# Side-chain recognition at the surface of an SMI1/KNR4 protein

The target was an SMI1/KNR4 family protein from Bacillales, possibly a single domain of it.

Target sequence: MWKEFVTAISNEYHFGNPASKTDVTQLQVELNVELTKELVGLFSETNGIFDYYHCPLIWSAKQVLEDNLFFRNFEEYQDLYMPFDNLLFFSDAGNGDLFCYAITKNGTIEKTDIYVWNHEDDSRIWVASSLQDYIEGWLTGRISV

Its site combined an aromatic patch (Phe70, Phe71, Phe74, Tyr77), acidic residues (Asp67, Asp92, Asp97, Glu120) and loops around His54 and Gly94. The binder was a helical miniprotein of 71 residues.

Starting sequence: MLTEEQIEFVFDRYAEKIKKRLPNFKGDPEARERKARRMAVSLIGFLARNGVSEETIEEVFERLAEVIESA

This is the structural model for those sequences.
């Protein structure tokens, strides 16, 4: 269970109600992506995982939809960064960097690997083998930016 | 909607990274300028995504530009 997994590591986070299936379906359609089973499972327990600052561990389904659309369409990014269509962002690192999955051109996420997008140099660097590995690594300090 | 306190928290994190990264940047001047623009536009994008008014974004941008210039 995702809630128990997080609280076993840190008591600084809180949870929401489960995401509606409609919201999860809508984000998949609008972003042309099929979410991983692990992320769908997390949303079935809680619609995001939040701290007391504006740096959620996992965004809500609405934020995933809205912010990925923002990154894909924001004009000021287009001459600074490569396109974002092949990334699914799900968390801010709190300093401008974002955590993400890689999306194939067919709209699938074939590997559960997690990457960090670096806003300073547009790099897309591997940080974790799965959502669970990312959460554990971030909360324990093994993953940092 | 971000509070003033939340905006200051994010600004401080961006400013801290600028103060550490730009003085130590060893690339050519054009690459340094591009890195600085990316850092500034990233903050602008964060504020815009979170519904911050254009007026407040402009004020924060001016403050960040001063940090960039002094770095």

All structures and binding effects described here were computed, and none was measured. Each variant carried mutations in the binder and was compared with the parent, the best design up to that point.

## The aromatic patch and the acidic loop

Gly45Glu altered a position in the binder's second helix that grazed target Phe70, Phe74 and Tyr77. The variant was expected to be a much weaker binder. No reliable pose emerged, probably because glutamate forced bulk and charge against rings that glycine could approach closely.

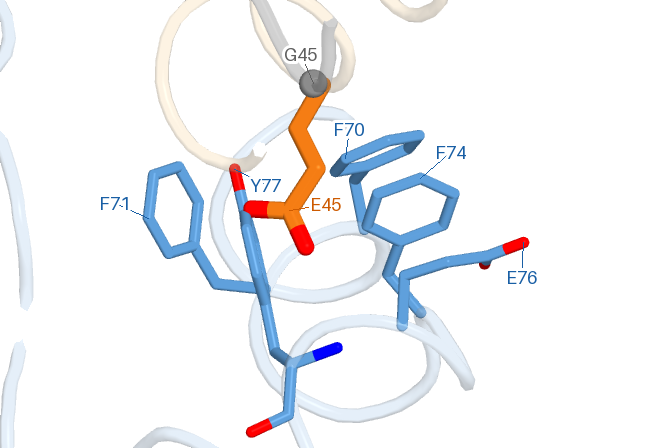
Gly45Glu laid onto the parent's pose near target Phe70, Phe74 and Tyr77, with the old residue gray, the new orange and the target's residues blue. Dashes in these pictures mark polar contacts in a single prediction; some don't hold up in repeat predictions, and the text doesn't count them.

Arg21Asn/Asn50Val replaced a first-helix arginine that formed a salt bridge with target Glu120, and a second-helix asparagine with no steady partner. A weaker binder was expected. Asn21 only brushed Glu120, Val50 found no partner, and binder Tyr14 left target Gly96. The lost charge pair was a plausible cause, though untested alone.

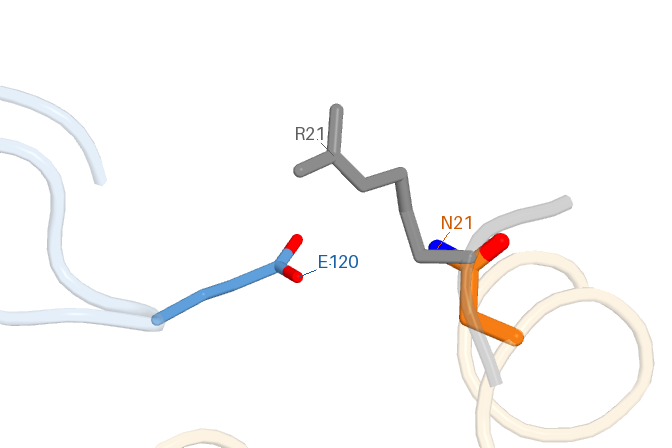
Arg21Asn beside target Glu120.

Arg34Gln/Arg38Phe/Phe46Tyr changed the second helix. Arg34 had hydrogen-bonded to the backbone of target Asp79, and Phe46 had grazed target Asp92. Arg38 had bonded to target Leu80 and Tyr81 while packing against them, Glu120 and Asp121. This variant was expected to bind far more weakly. Its placement was uncertain, perhaps because two positive charges had vanished from beside an acidic surface.

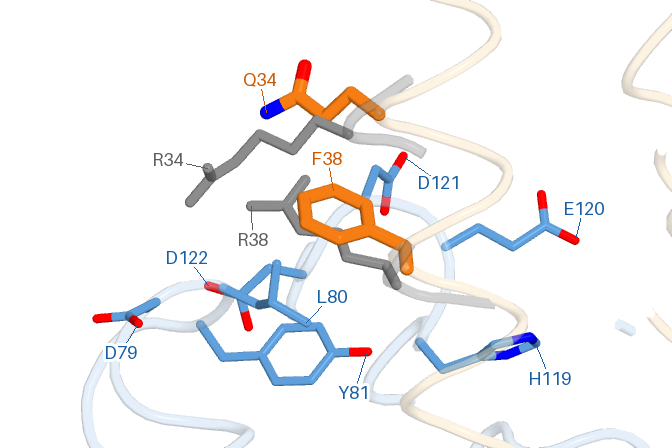
Arg38Phe and Arg34Gln near target Asp79, Leu80, Tyr81 and Glu120.

Arg34Asp/Arg38Val exchanged the same two arginines for an acid and a short, branched residue. Again the expectation was a much weaker binder, with no dependable pose. Valine could not match arginine's reach, and aspartate may have repelled target Asp79.

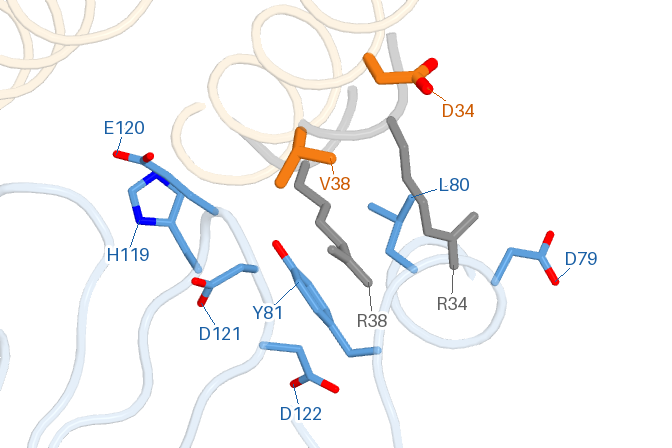
Arg38Val and Arg34Asp near target Asp79, Leu80, Tyr81 and Glu120.

Met39Phe replaced a second-helix methionine resting on target Glu120. Expected binding was essentially unchanged, and the parent was retained. Phenylalanine made the same contact, suggesting that either nonpolar side chain served, although binder Arg38 lost its backbone hydrogen bond to target Tyr81.

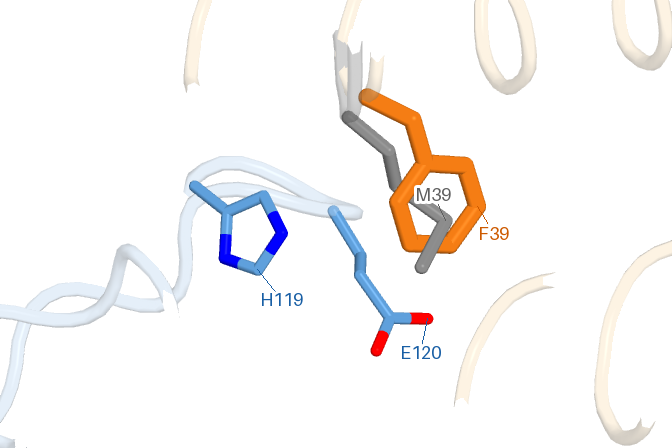
Met39Phe beside target His119 and Glu120.

## The loop around target Gly94

Arg13Gln shortened a first-helix residue that lay against target Gly94 and hydrogen-bonded to its backbone. The variant was expected to be a much stronger binder and became the parent. Gln13 had no steady contact. Binder Lys17 traded its salt bridge with target Asp97 for a bond to the backbone of target Asn95, and binder Tyr14 left Asn95 and Gly96. These contacts did not explain the gain.

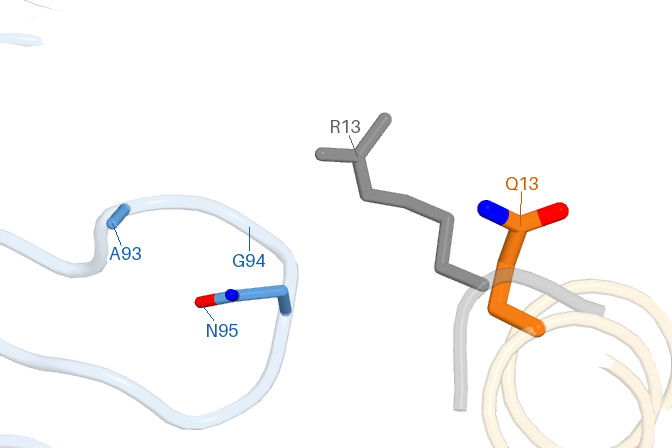
Arg13Gln near target Ala93, Gly94 and Asn95.

## The face of the second helix

Gly45Glu/Glu69Asp changed the glycine beside the target's aromatic patch and a third-helix glutamate with no steady contact. Much weaker binding was expected. The complex had no convincing arrangement, which Glu45 alone could account for.

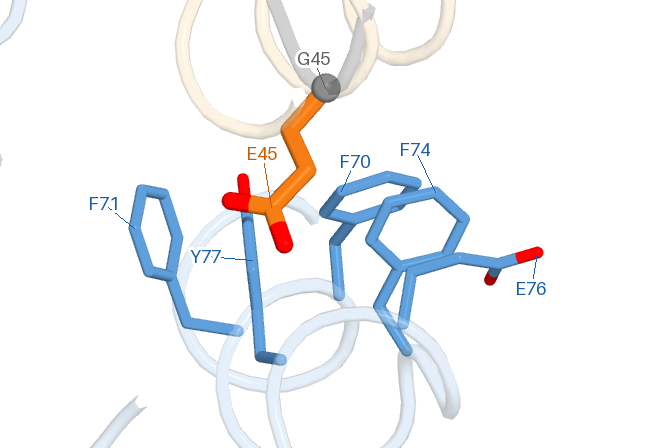
Gly45Glu laid onto the parent's pose near target Phe70, Phe74 and Tyr77.

Arg38Leu/Arg49Val replaced two arginines. In this parent, Arg38 bonded to the backbones of target Leu80 and Glu120. Arg49 lay against target Phe70 and Phe71 and formed salt bridges with Asp67 and Asp92. The pair was expected to make a far weaker binder, and no trustworthy pose was found. Aliphatic side chains could supply packing, but presumably could not replace the polar links.

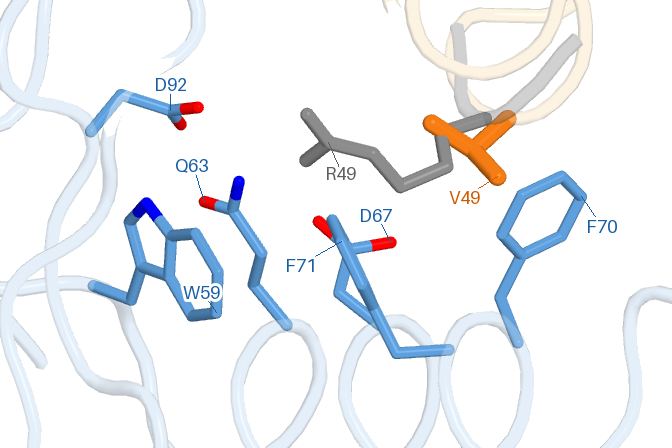
Arg49Val laid onto the parent's pose near target Asp67, Phe70, Phe71 and Asp92.

Gly45Glu was next introduced alone into the Gln13 parent, where glycine still skimmed the target's rings. As before, a much weaker binder was expected, without a settled pose. The change in the first helix had apparently made no room for glutamate here.

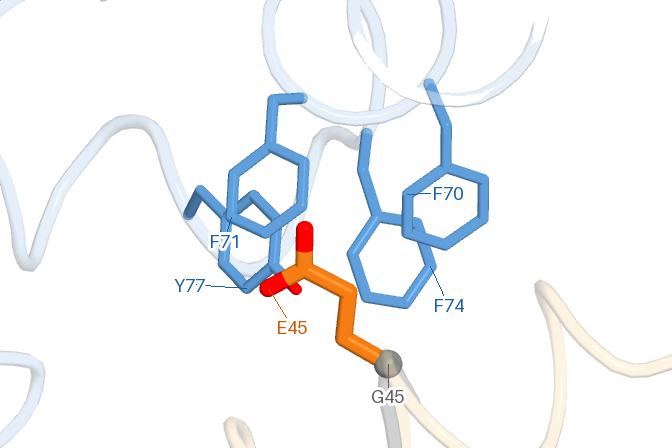
Gly45Glu laid onto the parent's pose near target Phe70, Phe71, Phe74 and Tyr77.

Met39Phe/Ser42Ile enlarged residues that touched target Glu120 and His119, respectively. The variant was expected to be a weaker binder. Yet Phe39 added contact with His119, and Ile42 reached target Tyr77, Tyr81, Trp117 and His119. Because Met39Phe had been neutral earlier, crowding by isoleucine was the likelier cause.

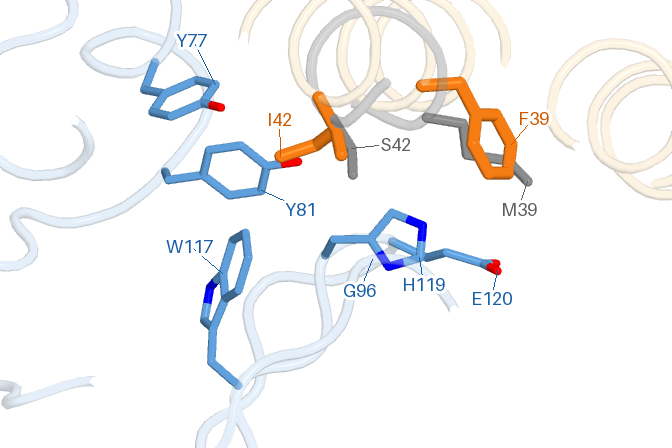
Ser42Ile and Met39Phe among target Tyr77, Tyr81, Trp117, His119 and Glu120.

Lys20Arg/Arg37Lys/Met39Phe altered a first-helix lysine with no steady partner, the methionine on target Glu120, and an arginine that paired with target Asp79 and packed on Leu80. Expected binding fell sharply. Arg20 made no steady contact, Phe39 stayed on Glu120, and binder Lys35 gained a bond to that residue's backbone. Lys37 kept Leu80 but lost the salt bridge, a possible cause that was not isolated.

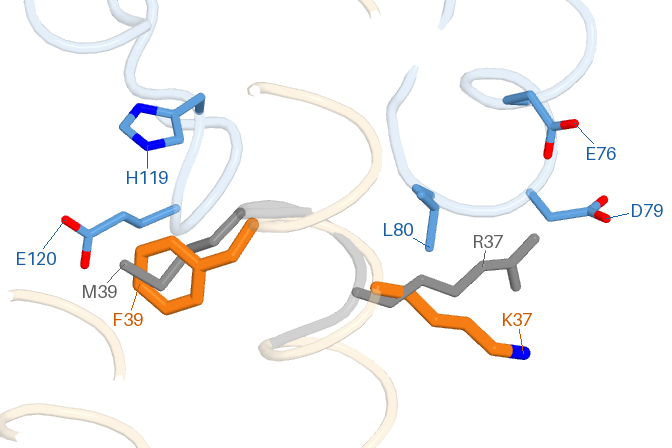
Arg37Lys and Met39Phe near target Asp79, Leu80 and Glu120.

Lys35His/Gly45Glu replaced a lysine that formed a salt bridge with target Glu120, together with the glycine at the aromatic patch. A far weaker binder was expected, and its position was unresolved. Glu45 had done as much alone, so little could be learned about histidine.

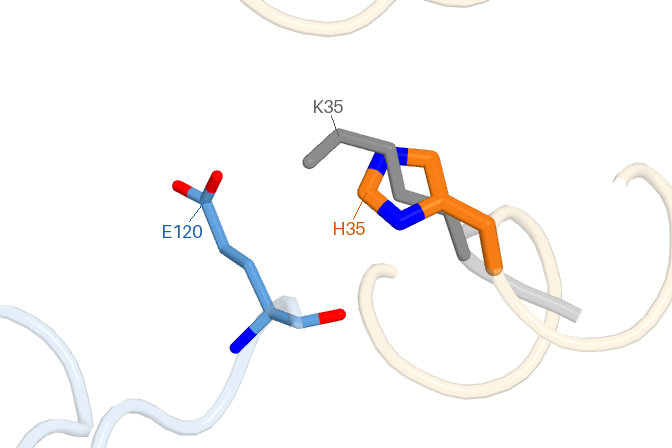
Lys35His beside target Glu120.

Arg38His/Met39Tyr/Arg49Gly changed the arginine bridging target Leu80 and Glu120, the methionine on Glu120, and the arginine paired with target Asp67 and Asp92. This too was expected to bind much more weakly. No credible pose remained, plausibly because polar links were removed at two separate points along the helix.

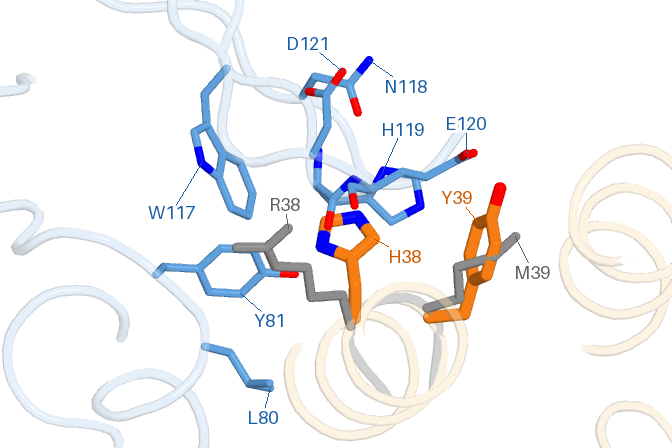
Arg38His and Met39Tyr laid onto the parent's pose near target Leu80, Tyr81 and Glu120.

## The first helix and the surrounding loops

Val10His/Lys20Arg replaced two first-helix residues that lacked steady target contacts. Expected to be a stronger binder, this variant became the parent. His10 packed on target Cys55 and bonded to the backbone of Gly94, while Arg20 bonded to the backbone of the target's terminal Val145. Binder Gln13 and Tyr14 settled against target Asn95, although binder Lys17 lost its bond there. Longer hydrogen-bond donors probably suited the exposed backbone, but neither mutation could be credited separately.

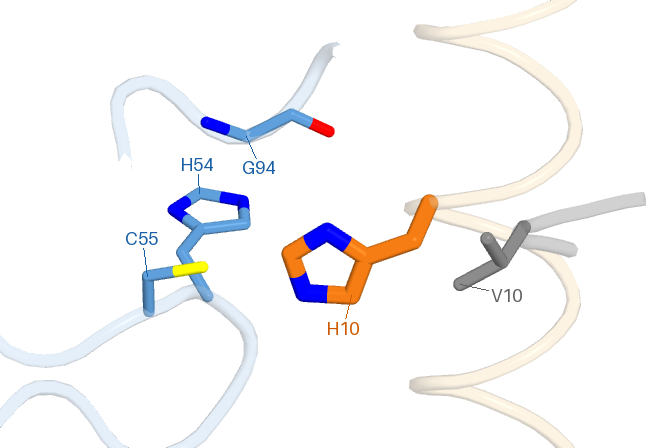
Val10His near target His54, Cys55 and Gly94.

His10Tyr then exchanged the ring touching target Cys55 and Gly94. The variant was expected to bind about equally well, so histidine stayed. Tyrosine only grazed those residues, and binder Gln13 and Tyr14 lost packing. Binder Lys17 gained bonds to target Asn95 and His119, which may have compensated.

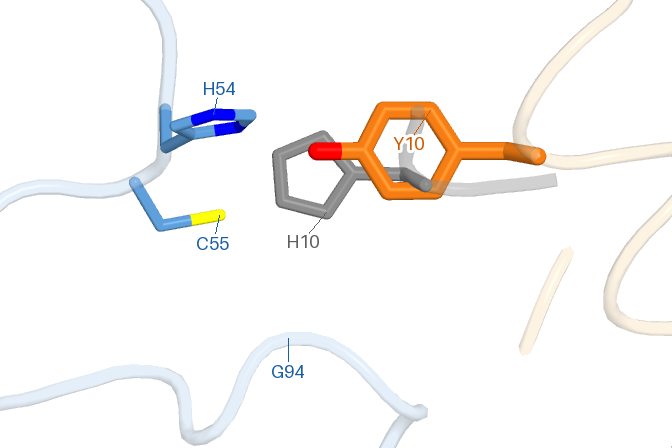
His10Tyr near target His54, Cys55 and Gly94.

Arg38Pro changed only the second-helix arginine bonded to target Leu80, Tyr81 and Glu120. The expectation was a much weaker binder, with no reliable placement. This fitted the other substitutions at position 38, although proline might also have distorted the helix.

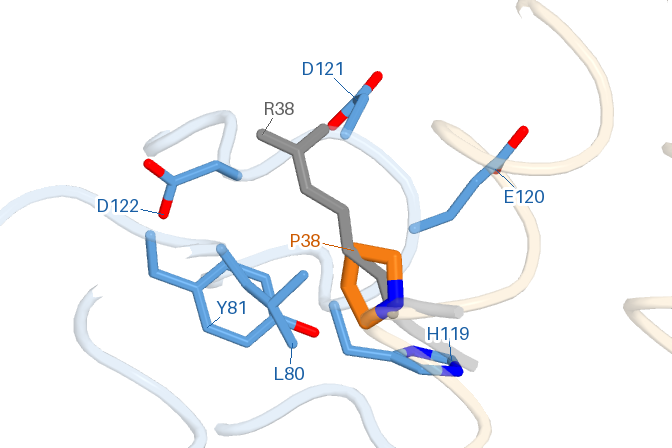
Arg38Pro laid onto the parent's pose near target Leu80, Tyr81 and Glu120.

Glu5Phe replaced a first-helix glutamate lying against target Tyr53. Expected binding scarcely moved, and glutamate was kept. Phenylalanine touched the same tyrosine, suggesting that this contact did not depend on charge or aromaticity.

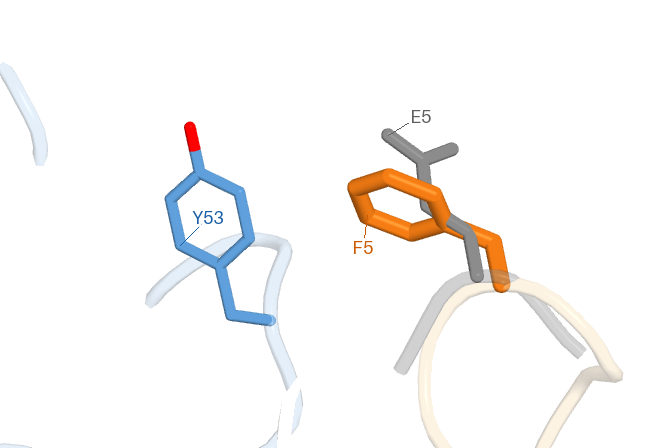
Glu5Phe beside target Tyr53.

Glu4Pro/Phe9Tyr/Lys35His changed a glutamate without steady contacts at the start of the first helix, a phenylalanine on target His54, and the second-helix lysine on target Glu120. The variant was expected to be a stronger binder and was adopted as parent. Pro4 had no steady contact, and Tyr9 packed on target Tyr53. His35 bonded to both the backbone and side chain of Glu120 and took over packing on target Asp121 from binder Arg38. Those bonds may have helped, as might proline's suitability for a helix's first turn, but their shares were unknown.

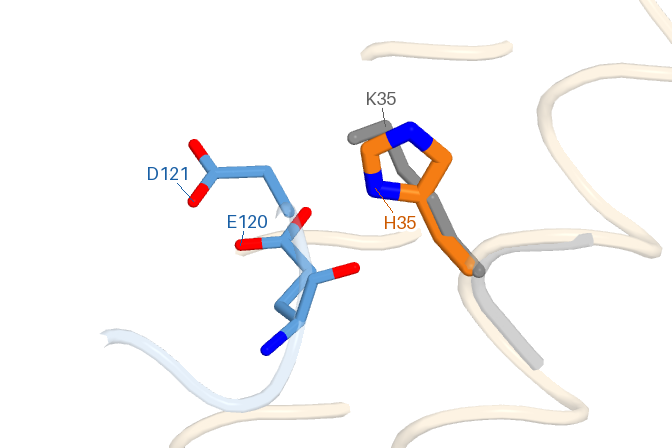
Lys35His beside target Glu120 and Asp121.

Gln6Val replaced a first-helix glutamine that bonded to the backbone of target Tyr52 and packed on Tyr53 and His54. A weaker binder was expected. Valine made no steady contact. Binder His10 lost target Cys55 and binder Arg20 lost target Val145, although binder Arg38 regained target Asp121. Glutamine's length and amide probably helped seat the first helix.

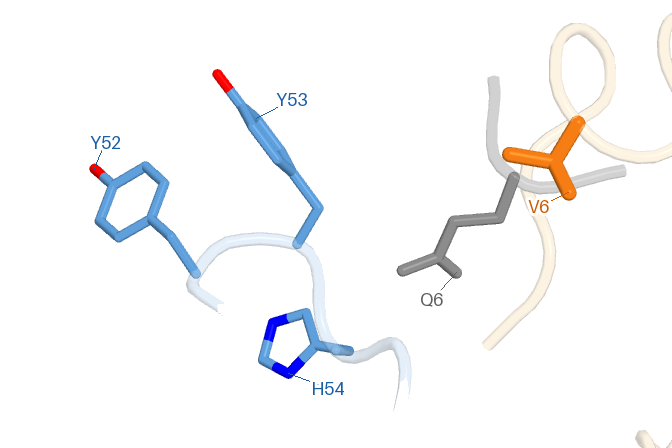
Gln6Val near target Tyr52, Tyr53 and His54.

## The assembled interface

The best design carried Glu4Pro/Phe9Tyr/Val10His/Arg13Gln/Lys20Arg/Lys35His. It was expected to be a much stronger binder than the starting design, and its interface was predicted with confidence.

Final sequence: MLTPEQIEYHFDQYAEKIKRRLPNFKGDPEARERHARRMAVSLIGFLARNGVSEETIEEVFERLAEVIESA

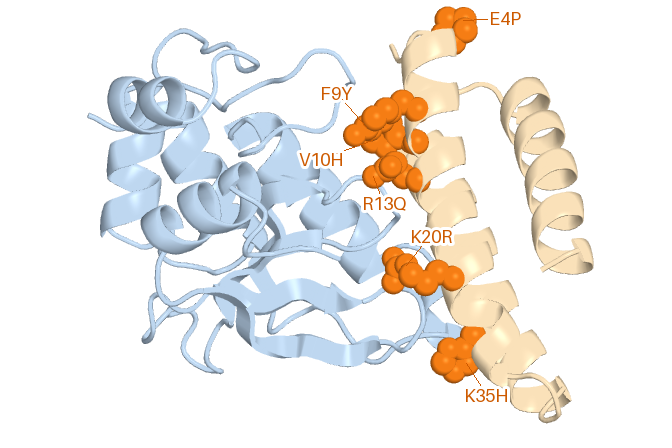
The final complex, with the target pale blue, the binder pale orange and side chains that differ from the start as orange spheres.

The predictions favored a second helix with long, positive side chains: Arg38 between target Leu80 and Glu120, Arg49 between target Asp67 and Asp92, and probably Arg37 near target Asp79. Arg37 and Arg49 were changed only alongside other residues, so their individual importance remained an inference. Small residues suited the close approaches, with Gly45 at the target's aromatic patch and Ser42 beside target His119.

In the first helix, the predictions favored polar residues able to reach the target's loops: Gln6, glutamine rather than arginine at 13, and the His10/Arg20 pair. Binder Arg21 and His35 appeared to suit target Glu120. Binder positions 5 and 39 tolerated phenylalanine, and position 10 tyrosine, without expected gain. The changes to avoid were glutamate at 45, valine at 6, loss of Arg38 and, less certainly, isoleucine at 42 or loss of the salt bridge at 21.